# Shaping an antibody against a STAS domain

The starting design was an antibody Fv set against a STAS domain-containing protein from Georgenia, its heavy chain spanning a helix and a loop, its light chain lying across neighboring strands.

Target: MLNFNVRMDDPIGTTRVQVAGMLDVHNATEFSHMVHQVSEAAGTRACYDFTELDVVDSAGWAAVRTFVRDAQEYGGDVRPPANA

Starting design: VH: QVQLVQSGAEVKKPGSSVKVSCKASGYILEEYLLHWVRQAPGQGLEWIGWIIHILEMLEYNEKFKGKATITADESTNTAYMELSSLRSEDTAVYYCARLEVKDDLRYWGQGTLVTVSS VL: DIQMTQSPSTLSASVGDRVTITCRSSQSLVYFGDTNRLEWYQQKPGKAPKLLIYKASNLQSGVPARFSGSGSGTEFTLTISSLQPDDFATYYCFQTYSLSYTFGQGTKVEVK

Folding the sequences together gives this model.
């Protein structure tokens, strides 16, 4: 199950996105759609925190890798998963 | 069960290079941030950089850009750090470490002494 | 880069003393969920560092209760309530707020 915590810092306007929970083949598309939508809206003013994301399969890792690659082109800041 | 085992001590001449290995067991190395940290004799800890290989992400301390190159090999579950153009001030113990921010689990390699002398 | 400054650099103490080490960061370390991305490590000669405190105030499993961490934002403190012989070591703060991680310069706690 994925939990998205999205907020804006007042007054700077930076969008902060924390994603937590398990990421696998069953929700990878949901993950990708949500983070890409935020990325398109926020551009370089977004910070993504995946440290609470538990990536459990190759589909989950592929979704994260694709987003990281895309975010680097936008200049967005990404903190990678801390799998445990 | 989780272990990081580093390659043995090296004695090198100035101007040469060295490649230190860090073999992980008990977990899939490429799925976690793997850090490199050094400590010169009698000095403090210095962070060199990290890699998370599955995401093709890495970061270096600016001081070590051009000096250190961090890589990983998923097939052998091993990370590497290469130091180029060695000078005497590169003499240090070099550690690899898994330093997760999510919880209190931290794993350090045993350290590799690199000595640069003529 | 976030600069981390510890004080003092060296501290002479006796068994039973209350020891306080401070760490200052060049910017706030408060992150998502109001967590402080600051850790404390202990290191003895010839050994790898050992985690004591994570997220500024959380005691790592297996670390004696005489160790505690406090502070928020830019100023943090490691306290040893009653110094034991095993506690003579060098202590480092470590910021994990930035992906360009930084250690403090260290504080050596030595026998008075």
């Amino acid at each position: 199950m994925l939990n998205f915590n999205v907020r804006m810092d007042d007054p700077i306007g930076t969008t902060r996105v924390q994603v937590a929970g398990m990421l696998d083949v069953h929700n990878a598309t949901e993950f990708s759609h949500m983070v890409h939508q935020v990325s398109e809206a926020a551009g370089t003013r977004a910070c993504y925190d995946f440290t609470e994301l538990d990536v459990v399969d190759s589909a989950g890792w592929a979704a994260v890798r694709t987003f990281v690659r895309d975010a680097q082109e936008y200049g967005g800041d990404v903190r990678p998963p801390a799998n445990a | 069960q989780v272990q990081l085992v580093q390659s043995g001590a090296e004695v090198k001449k100035p101007g040469s290079s060295v490649k230190v290995s860090c073999k992980a067991s008990g977990y899939i190395l490429e799925e976690y941030l793997l850090h490199w940290v050094r400590q010169a004799p009698g000095q403090g800890l210095e962070w060199i950089g990290w890699i998370i290989h599955i995401l093709e992400m890495l970061e270096y301390n600016e001081k070590f850009k051009g000096k250190a190159t961090i890589t990983a090999d998923e097939s052998t579950n091993t990370a590497y750090m290469e130091l180029s153009s060695l000078r005497s001030e590169d003499t240090a113990v070099y550690y690899c470490a898994r330093l997760e921010v999510k919880d209190d689990l931290r794993y350090w390699g045993q350290g590799t002494l690199v000595t640069v002398s003529s | 880069d976030i600069q981390m400054t510890q004080s003092p650099s060296t501290l002479s103490a006796s068994v039973g003393d209350r020891v306080t080490i401070t760490c200052r960061s060049s910017q706030s370390l408060v992150y998502f969920g109001d967590t402080n991305r600051l850790e404390w490590y202990q290191q003895k000669p010839g050994k790898a560092p050992k985690l004591l405190i994570y997220k500024a105030s959380n005691l790592q499993s297996g670390v004696p209760a005489r160790f505690s961490g406090s502070g928020s934002g830019t100023e943090f403190t490691l306290t040893i309530s009653s110094l034991q012989p095993d506690d003579f070591a060098t202590y480092y703060c470590f910021q994990t707020y930035s992906l360009s991680y930084t250690f403090g310069q260290g504080t050596k706690v030595e026998v008075k």

Numbering is sequential along each chain. Heavy I54 and L55 rested on the target's helix around W61 and R65, while heavy L33, I52 and M57 gathered around its loop residue P80. Light Y31 and F32 covered the strand residue D49, and the backbone of light T96 and Y97 hydrogen-bonded to target R79.

The structures here were modeled, so every effect on binding is a prediction, not a measurement. Each step was compared with the template, the best design up to that point.

## 1. Heavy I52->R

Heavy I52->R gave a large predicted loss. The isoleucine, in CDR-H2, had lain against target P80, whereas the variant could not be placed reliably. A long, charged side chain probably suited this nonpolar contact poorly.

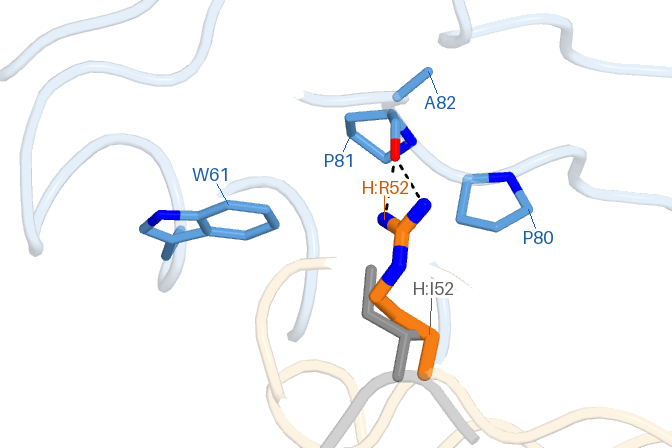
Heavy I52->R near target W61 and P80, with the old side chain gray, the new one orange and target residues blue. In every panel, a dashed line is a polar contact in that particular model; the description keeps to bonds found in a majority of the models.

## 2. Light Y31->N/Y97->V

Light Y31->N/Y97->V left the ranking about level. In CDR-L1, N31 replaced the tyrosine's contacts with target D49 and R79 by a hydrogen bond to D49, while light Y101 gained one to R79. In CDR-L3, V97 kept the backbone bond to R79, which needs no particular side chain.

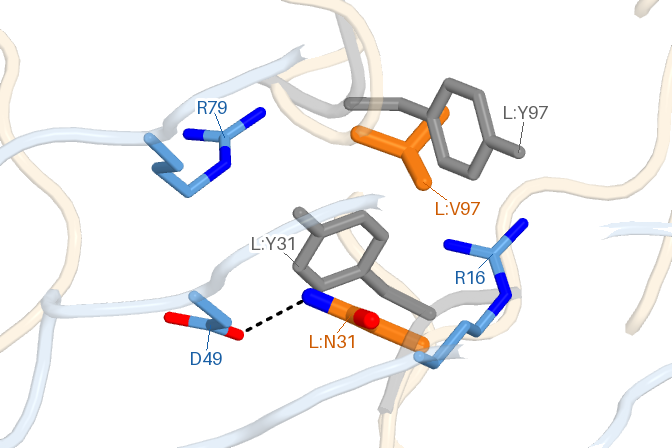
Light Y31->N/Y97->V with target R16, D49 and R79.

## 3. Light G33->D

The calculation was largely indifferent to light G33->D. The CDR-L1 glycine had only grazed target R7, and the aspartate found no lasting partner. Light Y31 lost its hydrogen bond to R79, apparently at little cost.

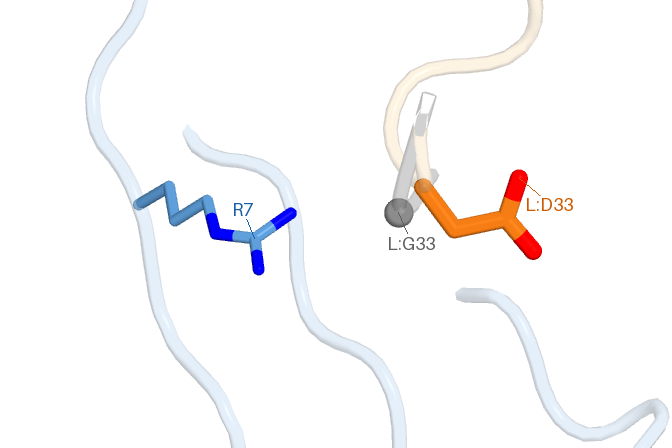
Light G33->D beside target R7.

## 4. Heavy I54->Y

Heavy I54->Y ranked lower. The tyrosine still touched target W61 and also lay against R65, but the backbone hydrogen bond to R65 disappeared, as did light Y31's bond to R79. New contacts, including a salt bridge from heavy E56 to R65, did not compensate. Isoleucine may have seated CDR-H2 better against the helix.

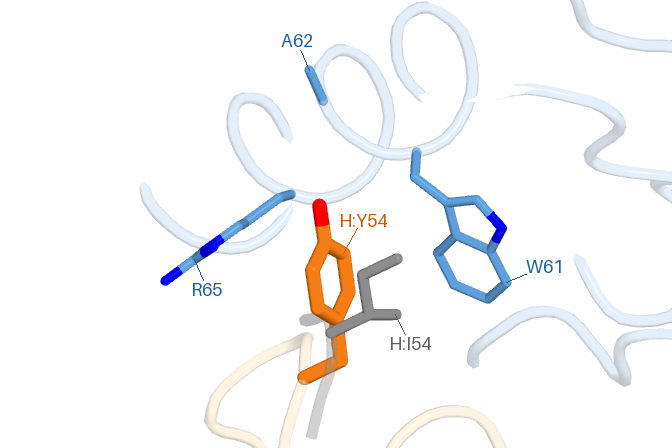
Heavy I54->Y with target W61, A62 and R65.

## 5. Heavy I54->K

Heavy I54->K was disfavored by the calculation. The binder shifted, and the lysine left target W61 and R65 to form a salt bridge with target E30 and touch M34. Light Y31 again lost its bond to R79. Both replacements at heavy 54 thus gave up the backbone bond to R65, suggesting that it depended on the isoleucine's fit.

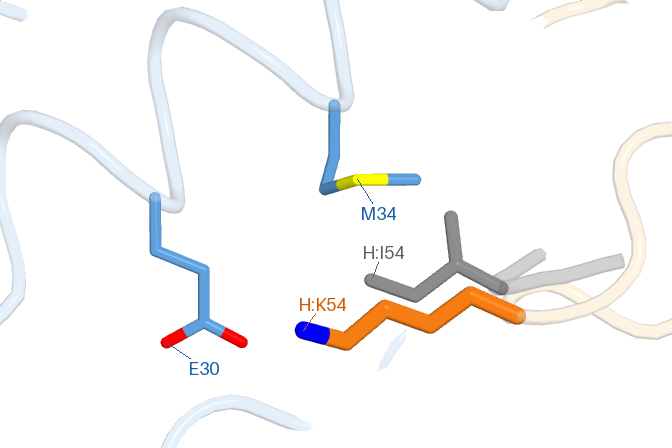
Heavy I54->K with target E30 and M34, the old binder laid onto the new pose.

## 6. Light Y31->K

Light Y31->K ranked far lower. The tyrosine had bridged target D49 and R79, but with lysine no dependable pose emerged. Since neutral asparagine had been tolerated in step 2, added positive charge near target R79 and light R37 was a plausible cause.

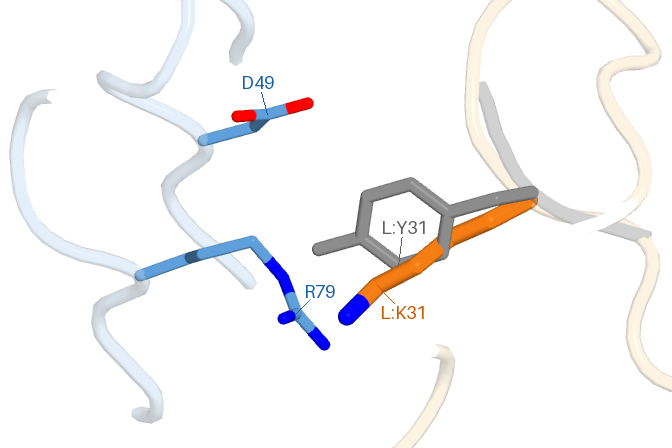
Light Y31->K with target D49 and R79, the variant laid onto the earlier pose.

## 7. Heavy K102->L

A large predicted loss followed heavy K102->L. This CDR-H3 lysine had only brushed target T51, E52, D54 and A82, yet the leucine variant's placement was uncertain. Charge acts over a distance, so the lysine may have complemented the acidic E52 and D54 without close contact.

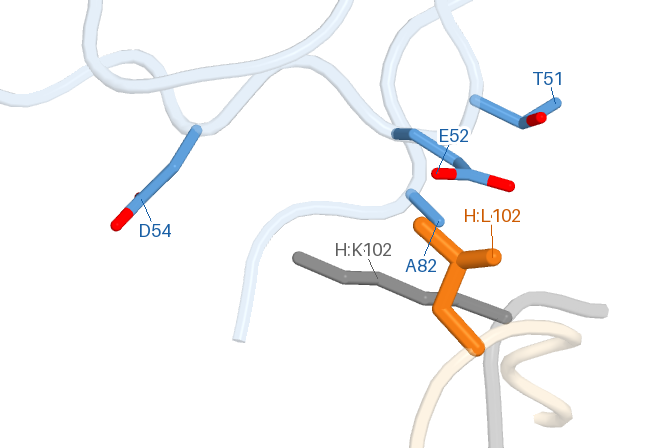
Heavy K102->L with target T51, E52, D54 and A82.

## 8. Heavy V101->Q

Heavy V101->Q brought a predicted gain and became the template. Neither side chain touched the target consistently, although light F32 acquired a backbone hydrogen bond to target R7. The contacts offered no direct explanation, and an indirect effect on CDR-H3 was possible.

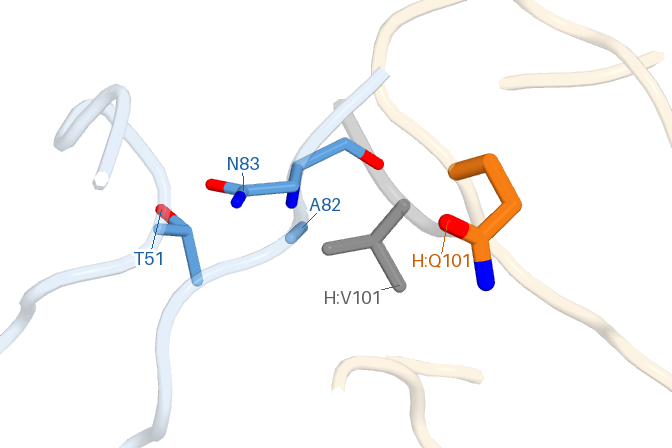
Heavy V101->Q near target T51, A82 and N83.

## 9. Heavy K102->F / light Y31->H

Heavy K102->F / light Y31->H was strongly disfavored. In the new template, K102 had lain against target A82 and A84, and Y31 had touched and hydrogen-bonded to D49. The variant had no trustworthy pose. Losing the lysine might have been enough, given step 7, but the two changes could not be separated.

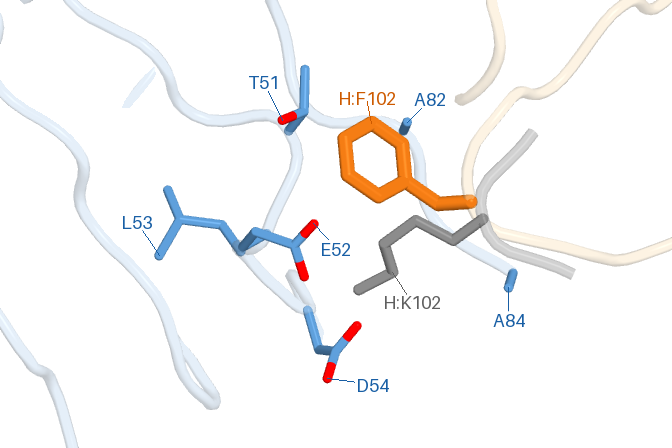
Heavy K102->F with target E52, D54, A82 and A84, the variant laid onto the earlier pose.

## 10. Light S98->L

Light S98->L ranked below the template. Serine and leucine alike only skimmed target R79, so the extra bulk in CDR-L3 added no contact. The contacts did not explain the decline.

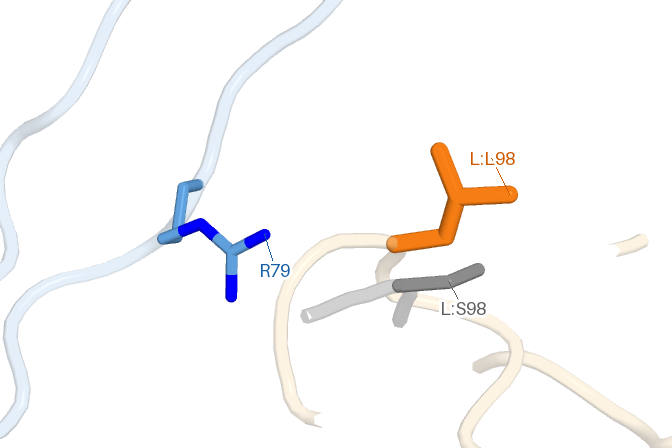
Light S98->L beside target R79.

## 11. Light Y101->W

For light Y101->W, the predicted loss was large. The CDR-L3 tyrosine had sat at the edge of target R79, whereas the variant adopted a different pose, with tryptophan faintly touching target E40 and A41. The larger ring may not have fitted the original arrangement.

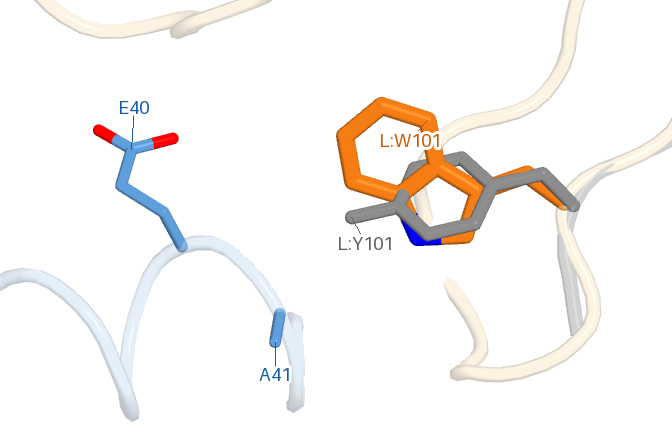
Light Y101->W with target E40 and A41, the old binder laid onto the new pose.

## 12. Light L99->D

The calculation disfavored light L99->D. Leucine had rested against target R79, but aspartate, instead of pairing with that arginine, met A42 in a shifted pose. Heavy L33 lost P80, heavy K102 lost A84, and light F32 lost its bond to R7. Nonpolar contact with R79 seemed more useful here than opposite charge.

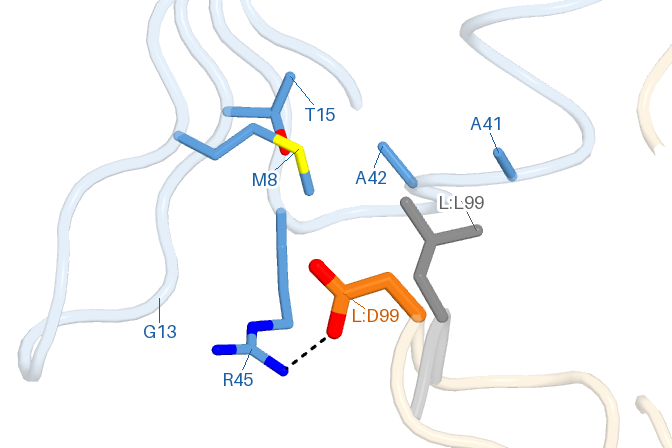
Light L99->D with target A41, A42 and R45, the old binder laid onto the new pose.

## 13. Heavy Q101->N

Heavy Q101->N made no clear difference to the ranking, and glutamine stayed. Unlike glutamine, the shorter amide grazed target A82, while light F32 lost its bond to R7. That bond was therefore unlikely to explain step 8, and either polar amide seemed acceptable.

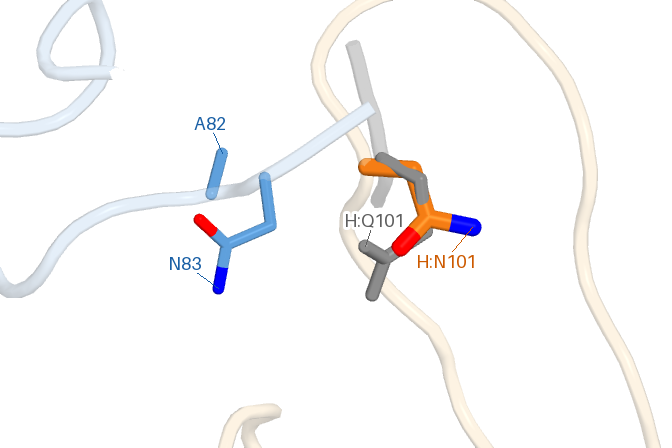
Heavy Q101->N near target A82 and N83.

## 14. Heavy K102->G

Heavy K102->G ranked far lower. The lysine's contacts with target A82 and A84 dwindled to a faint touch on A82. Heavy E31 and Y32 gained hydrogen bonds to N83, and heavy Q101 reached A82, without making up the difference. Every variant lacking this lysine had fared much worse, consistent with a need for its charge and reach.

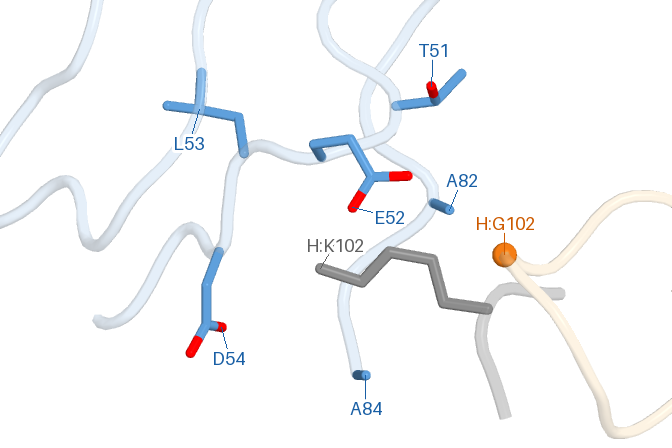
Heavy K102->G with target E52, D54, A82 and A84.

## 15. Light G33->F/Y97->D

Light G33->F/Y97->D produced a large predicted gain and became the template. Where glycine had made no lasting contact, F33 spread across target N5, R7, R16, V17, Q18 and D49, and its backbone hydrogen-bonded to R7. D97 kept the backbone bond to R79 but lost the tyrosine's hydrogen bond to R16.

Light V30 and Y31 now bonded to R16 through backbone, Y31 moved from D49 to C47, and F32 lost its bond to R7. A ring covering the strands could explain why this variant outdid the aspartate of step 3, but neither change was tested alone.

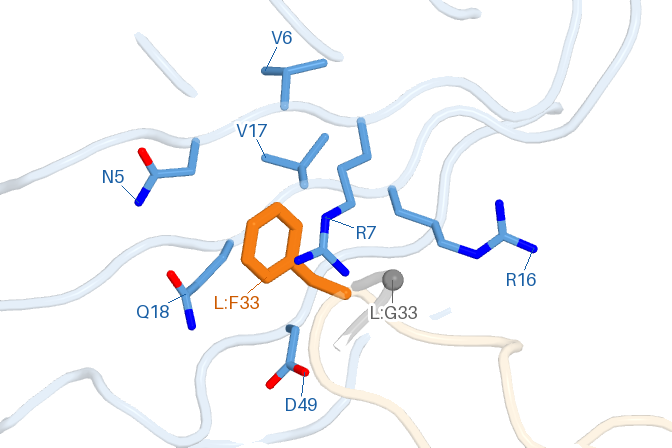
Light G33->F with target N5, R7, R16, Q18 and D49, the old binder laid onto the new pose.

## 16. Light R37->N

Light R37->N gave a predicted loss. Despite its like charge, this CDR-L1 arginine had lain against target R79, forming a salt bridge with D49 and a hydrogen bond to T51. Asparagine kept none of these, probably being too short and uncharged. Light V30, Y31 and S98 also lost contacts with R16, D77 and R79, respectively.

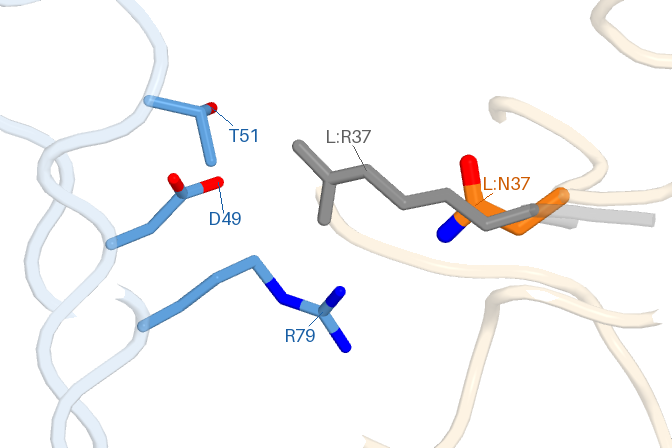
Light R37->N with target D49, T51 and R79.

## The final design

The best design combined heavy V101->Q with light G33->F/Y97->D. It ranked far higher than the start, and its interface was modeled with confidence.

Final design: VH: QVQLVQSGAEVKKPGSSVKVSCKASGYILEEYLLHWVRQAPGQGLEWIGWIIHILEMLEYNEKFKGKATITADESTNTAYMELSSLRSEDTAVYYCARLEQKDDLRYWGQGTLVTVSS VL: DIQMTQSPSTLSASVGDRVTITCRSSQSLVYFFDTNRLEWYQQKPGKAPKLLIYKASNLQSGVPARFSGSGSGTEFTLTISSLQPDDFATYYCFQTDSLSYTFGQGTKVEVK

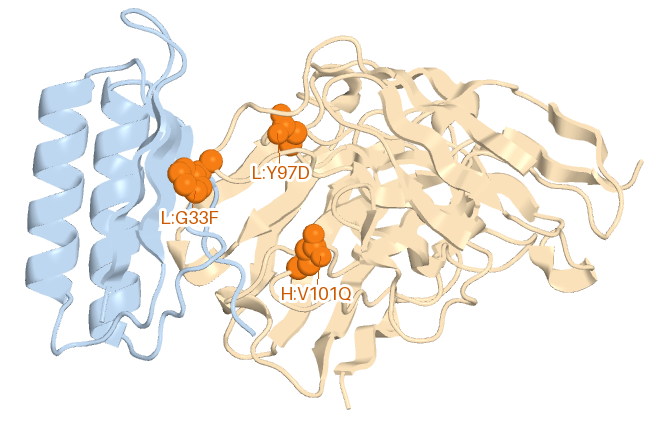
The final complex, with the target pale blue, the binder pale orange and side chains differing from the start as orange spheres.

## What the target wanted

The predictions favored nonpolar side chains against the helix and P80, notably heavy I52 and I54, and a polar amide at heavy 101. They favored long, positive side chains beside acidic residues: heavy K102 formed a salt bridge with target D54 in the final model, as light R37 did with D49. Across the strands, the favored design laid the rings of light Y31, F32 and F33, with F33 introduced alongside D97. Target R79 was held by the backbone of light 96 to 98, nonpolar L99 and a hydrogen bond from Y101.

The calculation argued against replacing heavy K102 or light R37, placing positive charge at heavy 52 or 54 or light 31, making light 99 acidic, and adding bulk at heavy 54 or light 98 or 101.